The target was a DinB-like domain-containing protein from Acidobacteriota.

Target sequence: MTKSDVLAKLEYFNMVHGVTLRAIGAFSDQELDYRPKPNMRTPREIIFHIYTQELLIEAVRSGTFNAEIASRSNPEDPAVAPEVKALSSVNKLRDYAEKCHRRAESSIKGMSELELTRPVESPFGTYPVWRYLEFAYDEHWHHRGQLYTYLRLLGKEPPMLYDYVASHK

Starting nanobody, numbered sequentially along the chain: QVQLVESGGGLVQAGGSLRLSCAASGYILFIEKIGWYRQAPGKERELVAGITWSGGSTYYADSVKGRFTISRDNAKNTVYLQMNSLKPEDTAVYYCAAESITTDEFQYWGQGTQVTVSS

Predicted complex (target, then binder):
């Protein structure tokens, strides 16, 4: 896996991020606390989880996995309650999403090929640093499906799945 | 939460140098920026220097530009303030502060470290 190959993956991930941004914009502020059942996440919590996963890319850059830091992408962790609450509007969620994605993009672009291929040992296996870009990508697809379901439950139509004009505005 | 611990303060003669350290621990994933503030007796707290956590972009107040240098050691989660050519006017308590990526405000503060510059 070369740096050029990883940058190509990042370019596609930028497009995927754009569709997630449009999905965020389809909610109203009042709908951010919609909880279909007590054991389900709200849209605010799902969006927090998606984008906080992107922050892990820099966190594993040294080849070290920290389970405590990783658990902070889970909105159920009491340690992140203030951060989740701070995302109190659609605009704040979009701002958070943009900041997290720009940090992930900057991290990948700033890594050498040696850094990108460095193994990261974790409870879930040993993977090179560049694989954490793919894990963040997977989180977008998985959880955006949940957001689309929530939008339909709220009587809305979700954005087109392949509308990749995301980063323009 | 984020824990910030300052060190490196002390007494120094005018023209001397000190290096302040700010060690960040805990919840560092959400840090957007680290800033150094200072507060002299009877004065308001002022931002002296700042650095973005991931990008390394820096800011300096005009009063310290050219004399102070802020830097970050990513491996140690530590931010440094190198203070050269110190003046009696630099005497203050220096605070490390962190801005959260979620709030755009400096909401985490260290306890402060005293810097005293004698003439």
């Amino acid at each position: 896996m070369t740096k050029s190959d990883v940058l190509a993956k990042l370019e596609y991930f930028n497009m995927v991020h754009g569709v997630t941004l449009r999905a965020i914009g389809a909610f109203s502020d009042q709908e951010l606390d919609y909880r279909p059942k007590p054991n389900m996440r709200t849209p605010r919590e799902i969006i927090f989880h998606i984008y906080t996963q992107e922050l892990l890319i820099e966190a594993v850059r040294s080849g070290t996995f920290n389970a405590e830091i990783a658990s902070r992408s889970n909105p159920e962790d009491p340690a992140v309650a203030p951060e989740v609450k701070a995302l109190s509007s659609v605009n704040k969620l979009r701002d958070y999403a943009e900041k997290c994605h720009r940090r992930a993009e900057s991290s990948i672009k700033g890594m050498s090929e040696l850094e990108l291929t460095r193994p990261v040992e974790s409870p879930f296996g040993t993977y090179p640093v560049w694989r954490y870009l793919e894990f963040a990508y997977d989180e977008h697809w998985h959880h955006r499906g949940q957001l689309y379901t929530y939008l339909r439950l709220l009587g809305k139509e979700p954005p087109m799945l392949y509308d990749y004009v995301a980063s323009h505005k | 939460q984020v824990q910030l611990v300052e060190s490196g303060g002390g007494l120094v003669q005018a023209g001397g140098s000190l290096r302040l350290s700010c060690a960040a621990s805990g919840y560092i994933l959400f840090i957007e920026k680290i800033g150094w503030y200072r507060q002299a007796p009877g004065k308001e707290r002022e931002l002296v220097a700042g650095i973005t956590w991931s990008g390394g972009s820096t800011y300096y107040a005009d009063s310290v530009k050219g004399r102070f240098t802020i830097s970050r050691d990513n491996a140690k989660n530590t931010v440094y303030l190198q203070m050269n050519s110190l003046k009696p006017e630099d005497t203050a308590v220096y605070y490390c502060a962190a801005e959260s990526i979620t709030t755009d405000e400096f909401q985490y503060w260290g306890q402060g470290t005293q810097v005293t510059v004698s003439s």

All structures and outcomes described here were computed, and none was measured in an experiment.

The first candidate changed the binder's isoleucine 31 to tyrosine, threonine 102 to lysine and tyrosine 108 to histidine. In CDR1, Ile31 had a backbone hydrogen bond to target Arg103. In CDR3, Thr102 and Tyr108 hydrogen-bonded to target Glu83, with Thr102 also touching target Leu87 and Tyr96. Computed binding went down sharply. No reliable pose emerged, but lysine may have suited that partly hydrophobic site poorly.

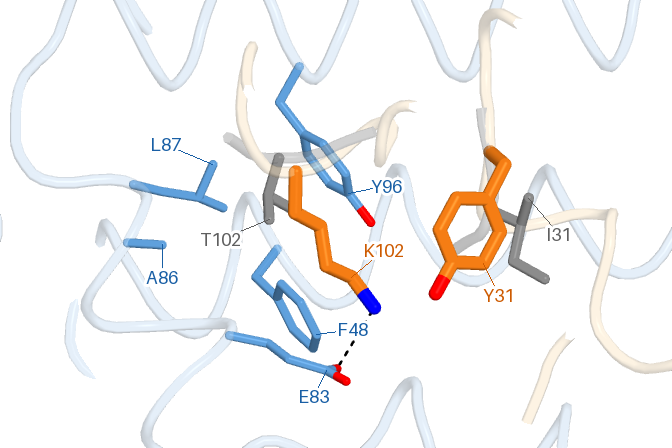
Threonine 102 to lysine and isoleucine 31 to tyrosine (old side chains gray, new orange), with target Glu83, Leu87 and Tyr96 in blue. In every panel, a dashed line is a polar contact in that particular model; the description keeps to bonds found in a majority of the models.

The starting design remained the template for changing leucine 29 to glycine, isoleucine 101 to threonine and threonine 103 to arginine. Leu29 had touched target Leu55 and Ile69 and bonded through its backbone to target Arg103. Ile101 lay against target Tyr96 and Lys99, while Thr103 grazed target Ala86. This was a poorer predicted binder. Its placement was uncertain, possibly because hydrophobic surface had been removed.

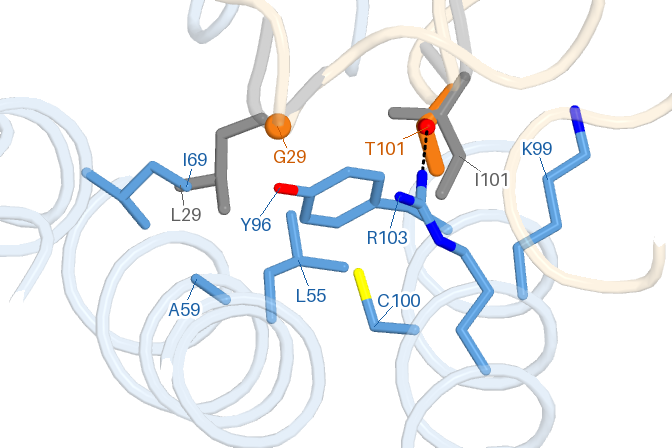
Isoleucine 101 to threonine and leucine 29 to glycine, with target Leu55, Ile69, Tyr96 and Lys99.

Next came threonine 52 to aspartate, at a CDR2 position without lasting target contact. Computed binding held level, and the template stayed. Aspartate made no lasting contact either, which probably explained the indifference.

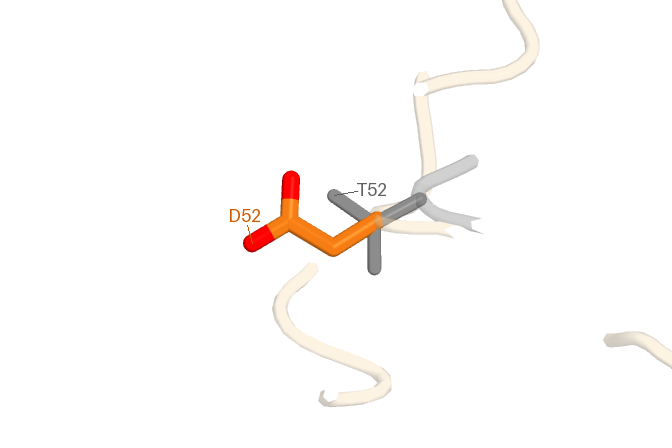
Threonine 52 to aspartate, with no target residue near enough to draw.

Another candidate changed tyrosine 27 to asparagine, phenylalanine 30 to methionine and isoleucine 31 to tyrosine. Tyr27 had contacted target Arg72 and Ala79, and Ile31 target Arg103. Phe30 sat among target Phe48, Thr52, Leu55, Arg72, Val80 and Glu83. There was no clear predicted gain or loss, so nothing was kept. Asn27 and Met30 touched less of the target, but Tyr31 retained the backbone bond, an interaction that needs no particular side chain.

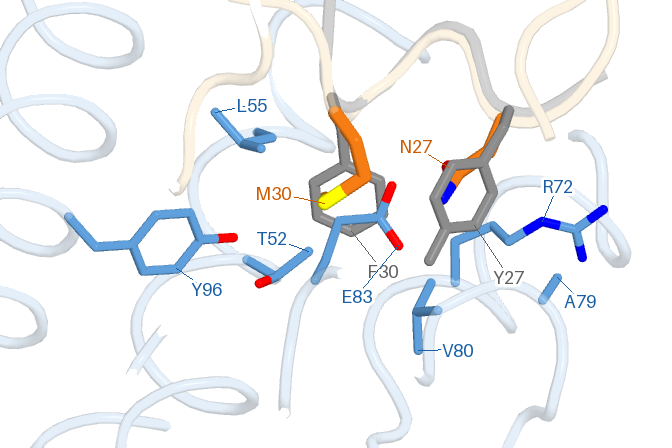
Phenylalanine 30 to methionine and tyrosine 27 to asparagine, with target Thr52, Arg72, Ala79 and Glu83.

Tyrosine 27 to tryptophan was combined with tryptophan 53 to threonine and threonine 102 to isoleucine. Tyr27 had rested on target Arg72 and Ala79, Trp53 had brushed target Arg103, and Thr102 had bonded to target Glu83. Predicted binding was about the same, and the template stood. Ile102 lost the hydrogen bond but still fitted against target Glu83, Leu87 and Tyr96, suggesting that shape mattered more than the hydroxyl.

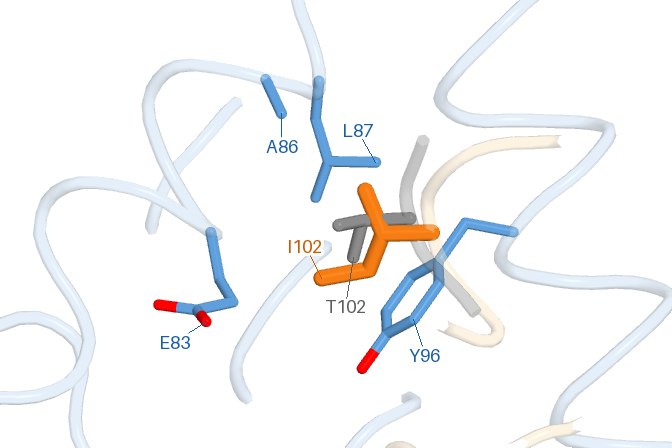
Threonine 102 to isoleucine, with target Glu83, Leu87 and Tyr96.

Within CDR3, a candidate changed isoleucine 101 to valine, threonine 102 to lysine and aspartate 104 to glutamate. Ile101 and Thr102 had both met target Tyr96, while Asp104 formed a salt bridge with target Lys99. The set was predicted to diminish binding greatly and was dropped. No dependable pose resulted. Lys102 had appeared in both large losses, making it a suspect, although it was never tested alone.

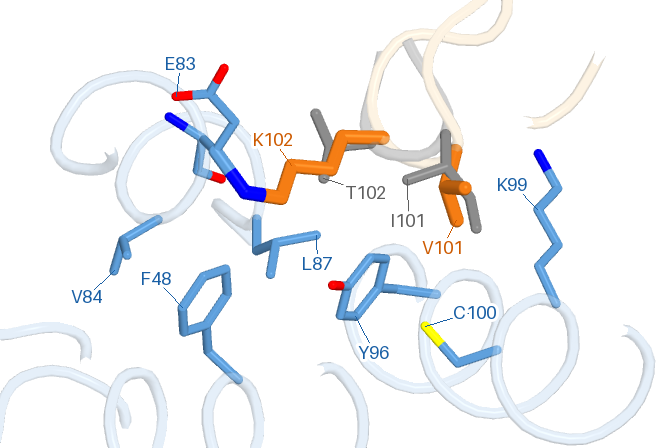
Threonine 102 to lysine and isoleucine 101 to valine, with target Glu83, Leu87, Tyr96 and Lys99.

Serine 54 to alanine and isoleucine 101 to leucine followed. Ser54 had touched target Arg103, and Ile101 target Tyr96 and Lys99. The pair was expected neither to help nor to hurt and was not retained. Ala54 kept its contact, and Leu101 additionally reached target Leu55 and Arg103. Binder Glu32 lost its salt bridge to that arginine, perhaps offsetting the added packing.

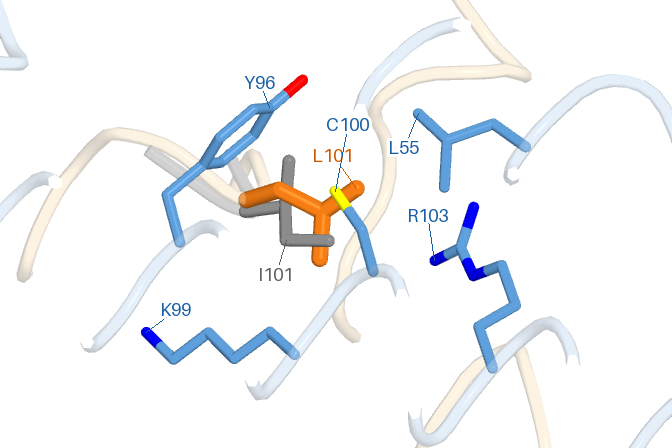
Isoleucine 101 to leucine, with target Leu55, Tyr96, Lys99 and Arg103.

Isoleucine 31 to proline and serine 54 to glycine altered residues that both contacted target Arg103. The result was a predicted loss, leaving the template as it was. The binder could not be placed reliably. Proline restricts the backbone and glycine loosens it, so either might have disturbed the loops around the arginine.

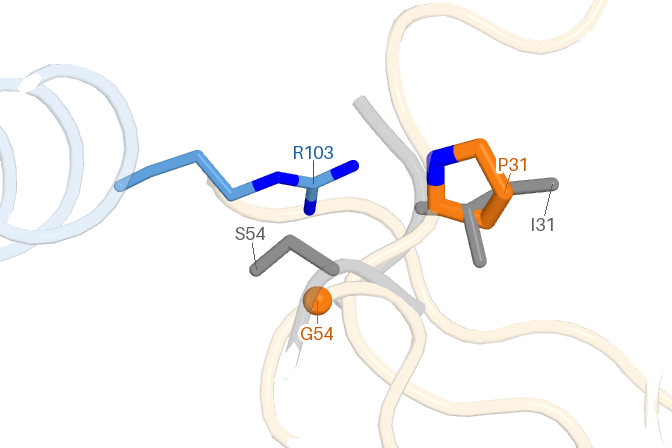
Isoleucine 31 to proline and serine 54 to glycine, with target Arg103.

Phenylalanine 30 to tryptophan enlarged the ring that lay among target Phe48, Thr52, Leu55 and their neighbors. Computed binding hardly moved, and phenylalanine stayed. Trp30 kept the old contacts except target Leu55, so the site apparently accepted extra bulk without rewarding it.

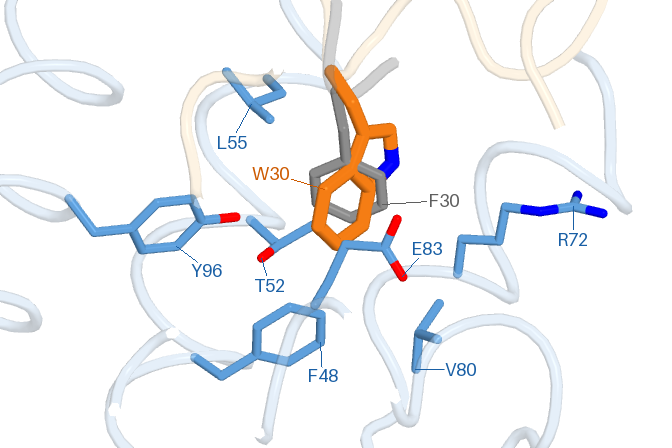
Phenylalanine 30 to tryptophan, with target Phe48, Thr52, Leu55 and Arg72.

Phenylalanine 30 to tyrosine, at that same site, was paired with tryptophan 53 to tyrosine, at the edge of target Arg103. This was a comparable predicted binder and did not replace the template. Tyr30 hydrogen-bonded to the backbone of target Arg72, and Tyr53 settled against target Arg103. Losses elsewhere, including binder Glu32's salt bridge, may have cancelled these additions.

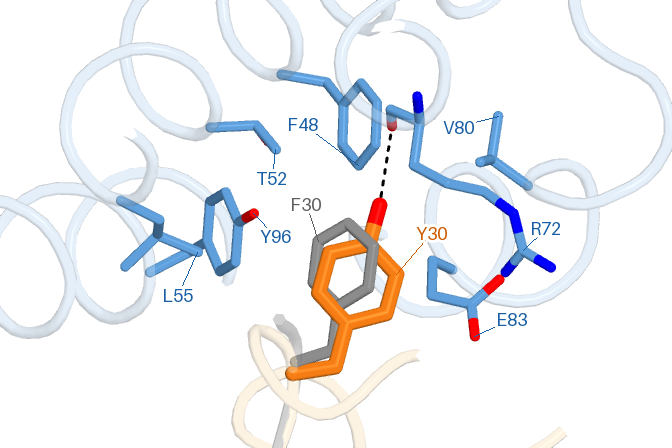
Phenylalanine 30 to tyrosine, with target Phe48, Leu55, Arg72 and Glu83.

Tryptophan 53 to lysine was tried alone, replacing the ring that had only skimmed target Arg103. Computed binding went up, and this candidate became the template. Lys53 lay against the arginine despite their shared positive charge, and binder Asp104 lost its salt bridge to target Lys99. These contacts did not explain the gain.

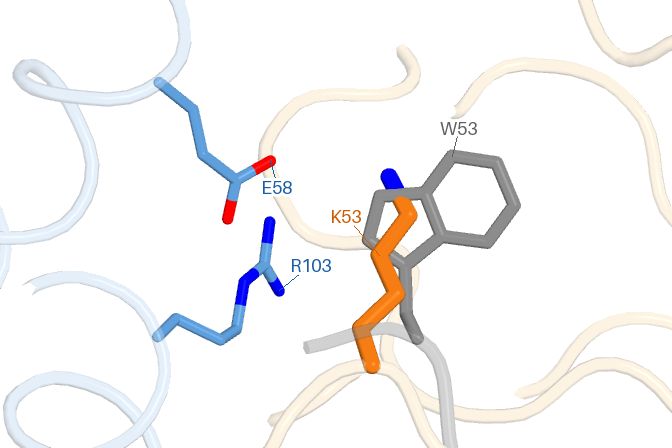
Tryptophan 53 to lysine, with the old binder overlaid on the new pose beside target Glu58 and Arg103.

Glutamate 32 to tyrosine then replaced a side chain that touched target Lys99 and paired with target Arg103. The change was expected to hurt and was discarded. Tyr32 kept the lysine contact but could not form the salt bridge. Earlier candidates had lost that bridge without penalty while retaining glutamate, so the negative charge itself may have mattered, especially with binder Lys53 now near the arginine.

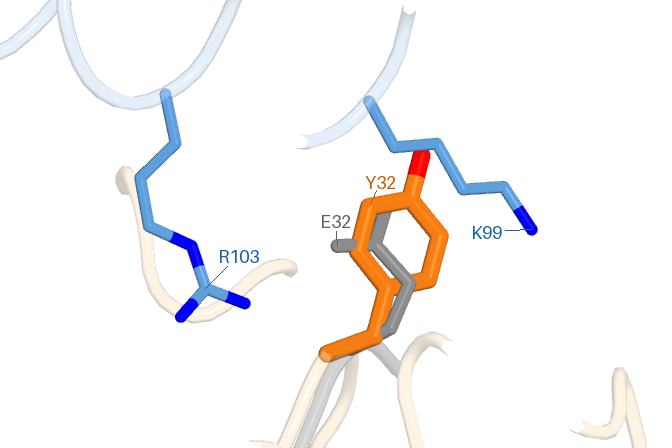
Glutamate 32 to tyrosine, with target Lys99 and Arg103.

The next candidate changed tyrosine 27 to valine, isoleucine 101 to glutamate and threonine 102 to histidine. Tyr27 had hydrogen-bonded to target Arg72, while Ile101 and Thr102 together covered target Glu83, Leu87, Tyr96 and Lys99. A large predicted loss ruled it out. No trustworthy pose was found, though added charge and bulk against target Tyr96 were plausible causes.

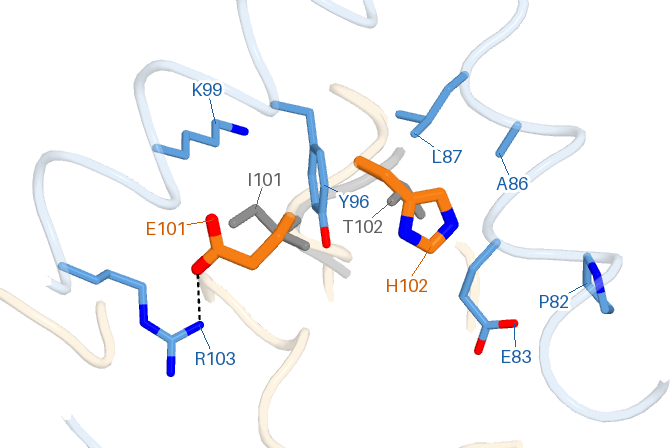
Threonine 102 to histidine and isoleucine 101 to glutamate, with target Glu83, Leu87, Tyr96 and Lys99.

Phenylalanine 30 to methionine returned alongside glycine 55 to aspartate. Phe30 had contacted target Phe48, Thr52, Leu55, Val80 and Glu83, whereas Gly55 scarcely reached target Arg102. The pair was predicted to boost binding, and both entered the template. Met30 now lay against target Glu83 and Tyr96, and Asp55 had no persistent contact. Methionine's flexibility or aspartate's charge near a basic surface could have contributed, but neither change was isolated.

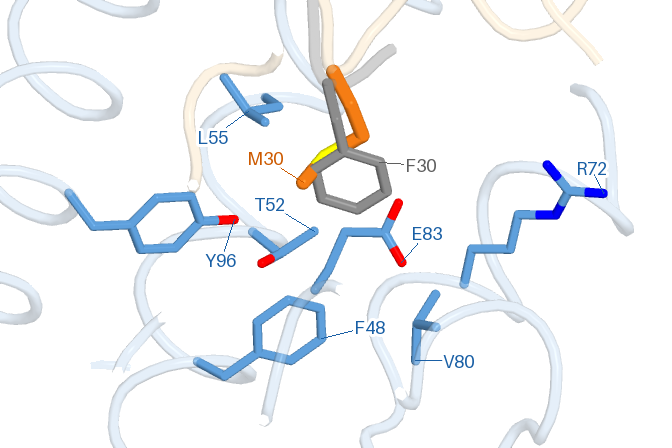
Phenylalanine 30 to methionine, with target Phe48, Leu55, Glu83 and Tyr96.

Leucine 29 to isoleucine was joined by glutamate 32 to aspartate and isoleucine 101 to leucine. Leu29 had touched target Leu55 and Ala59, Glu32 target Lys99 and Arg103, and Ile101 target Tyr96, Lys99 and Cys100. This was a better predicted binder, and all three changes were kept. Ile29 met target Leu55, Glu58 and Ile69, Asp32 preserved the salt bridge, and Leu101 exchanged target Cys100 for Leu55. A closer fit around that leucine may have helped, although Leu101 had brought no gain in its earlier pairing.

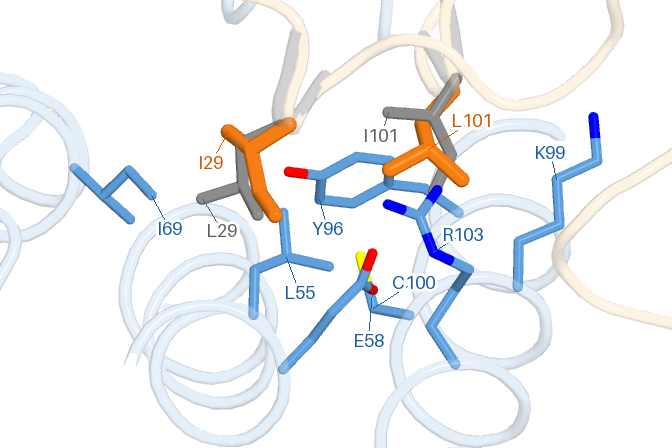
Leucine 29 to isoleucine and isoleucine 101 to leucine, with target Leu55, Glu58, Ile69 and Tyr96.

That candidate was the best overall and a far better predicted binder than the start. It carried Ile29, Met30, Asp32, Lys53, Asp55 and Leu101, and in its confidently modelled interface Lys53 also formed a salt bridge with target Glu58.

Final sequence: QVQLVESGGGLVQAGGSLRLSCAASGYIIMIDKIGWYRQAPGKERELVAGITKSDGSTYYADSVKGRFTISRDNAKNTVYLQMNSLKPEDTAVYYCAAESLTTDEFQYWGQGTQVTVSS

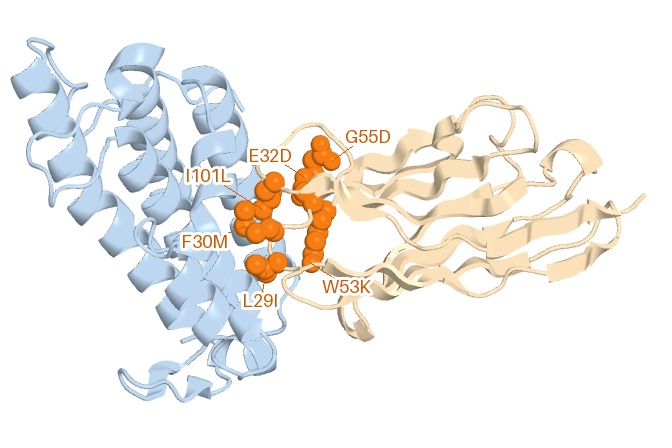
The final complex, with the target pale blue, the binder pale orange and the changed side chains as orange spheres.

The predictions favored aliphatic side chains at binder positions 29 and 101 around target Leu55, and a beta-branched residue at 102 against target Glu83, Leu87 and Tyr96. Position 30 accepted aromatic rings or methionine, with methionine in the best design, while Tyr27 covered target Arg72 but appeared replaceable. Around target Arg103, they favored backbone hydrogen bonds from binder positions 29 and 31, an acidic residue at 32 and lysine at 53. They disfavored tyrosine at 32, as well as combinations that put lysine or histidine at 102, polar residues at 101, or glycine or proline at loop positions contacting the arginine.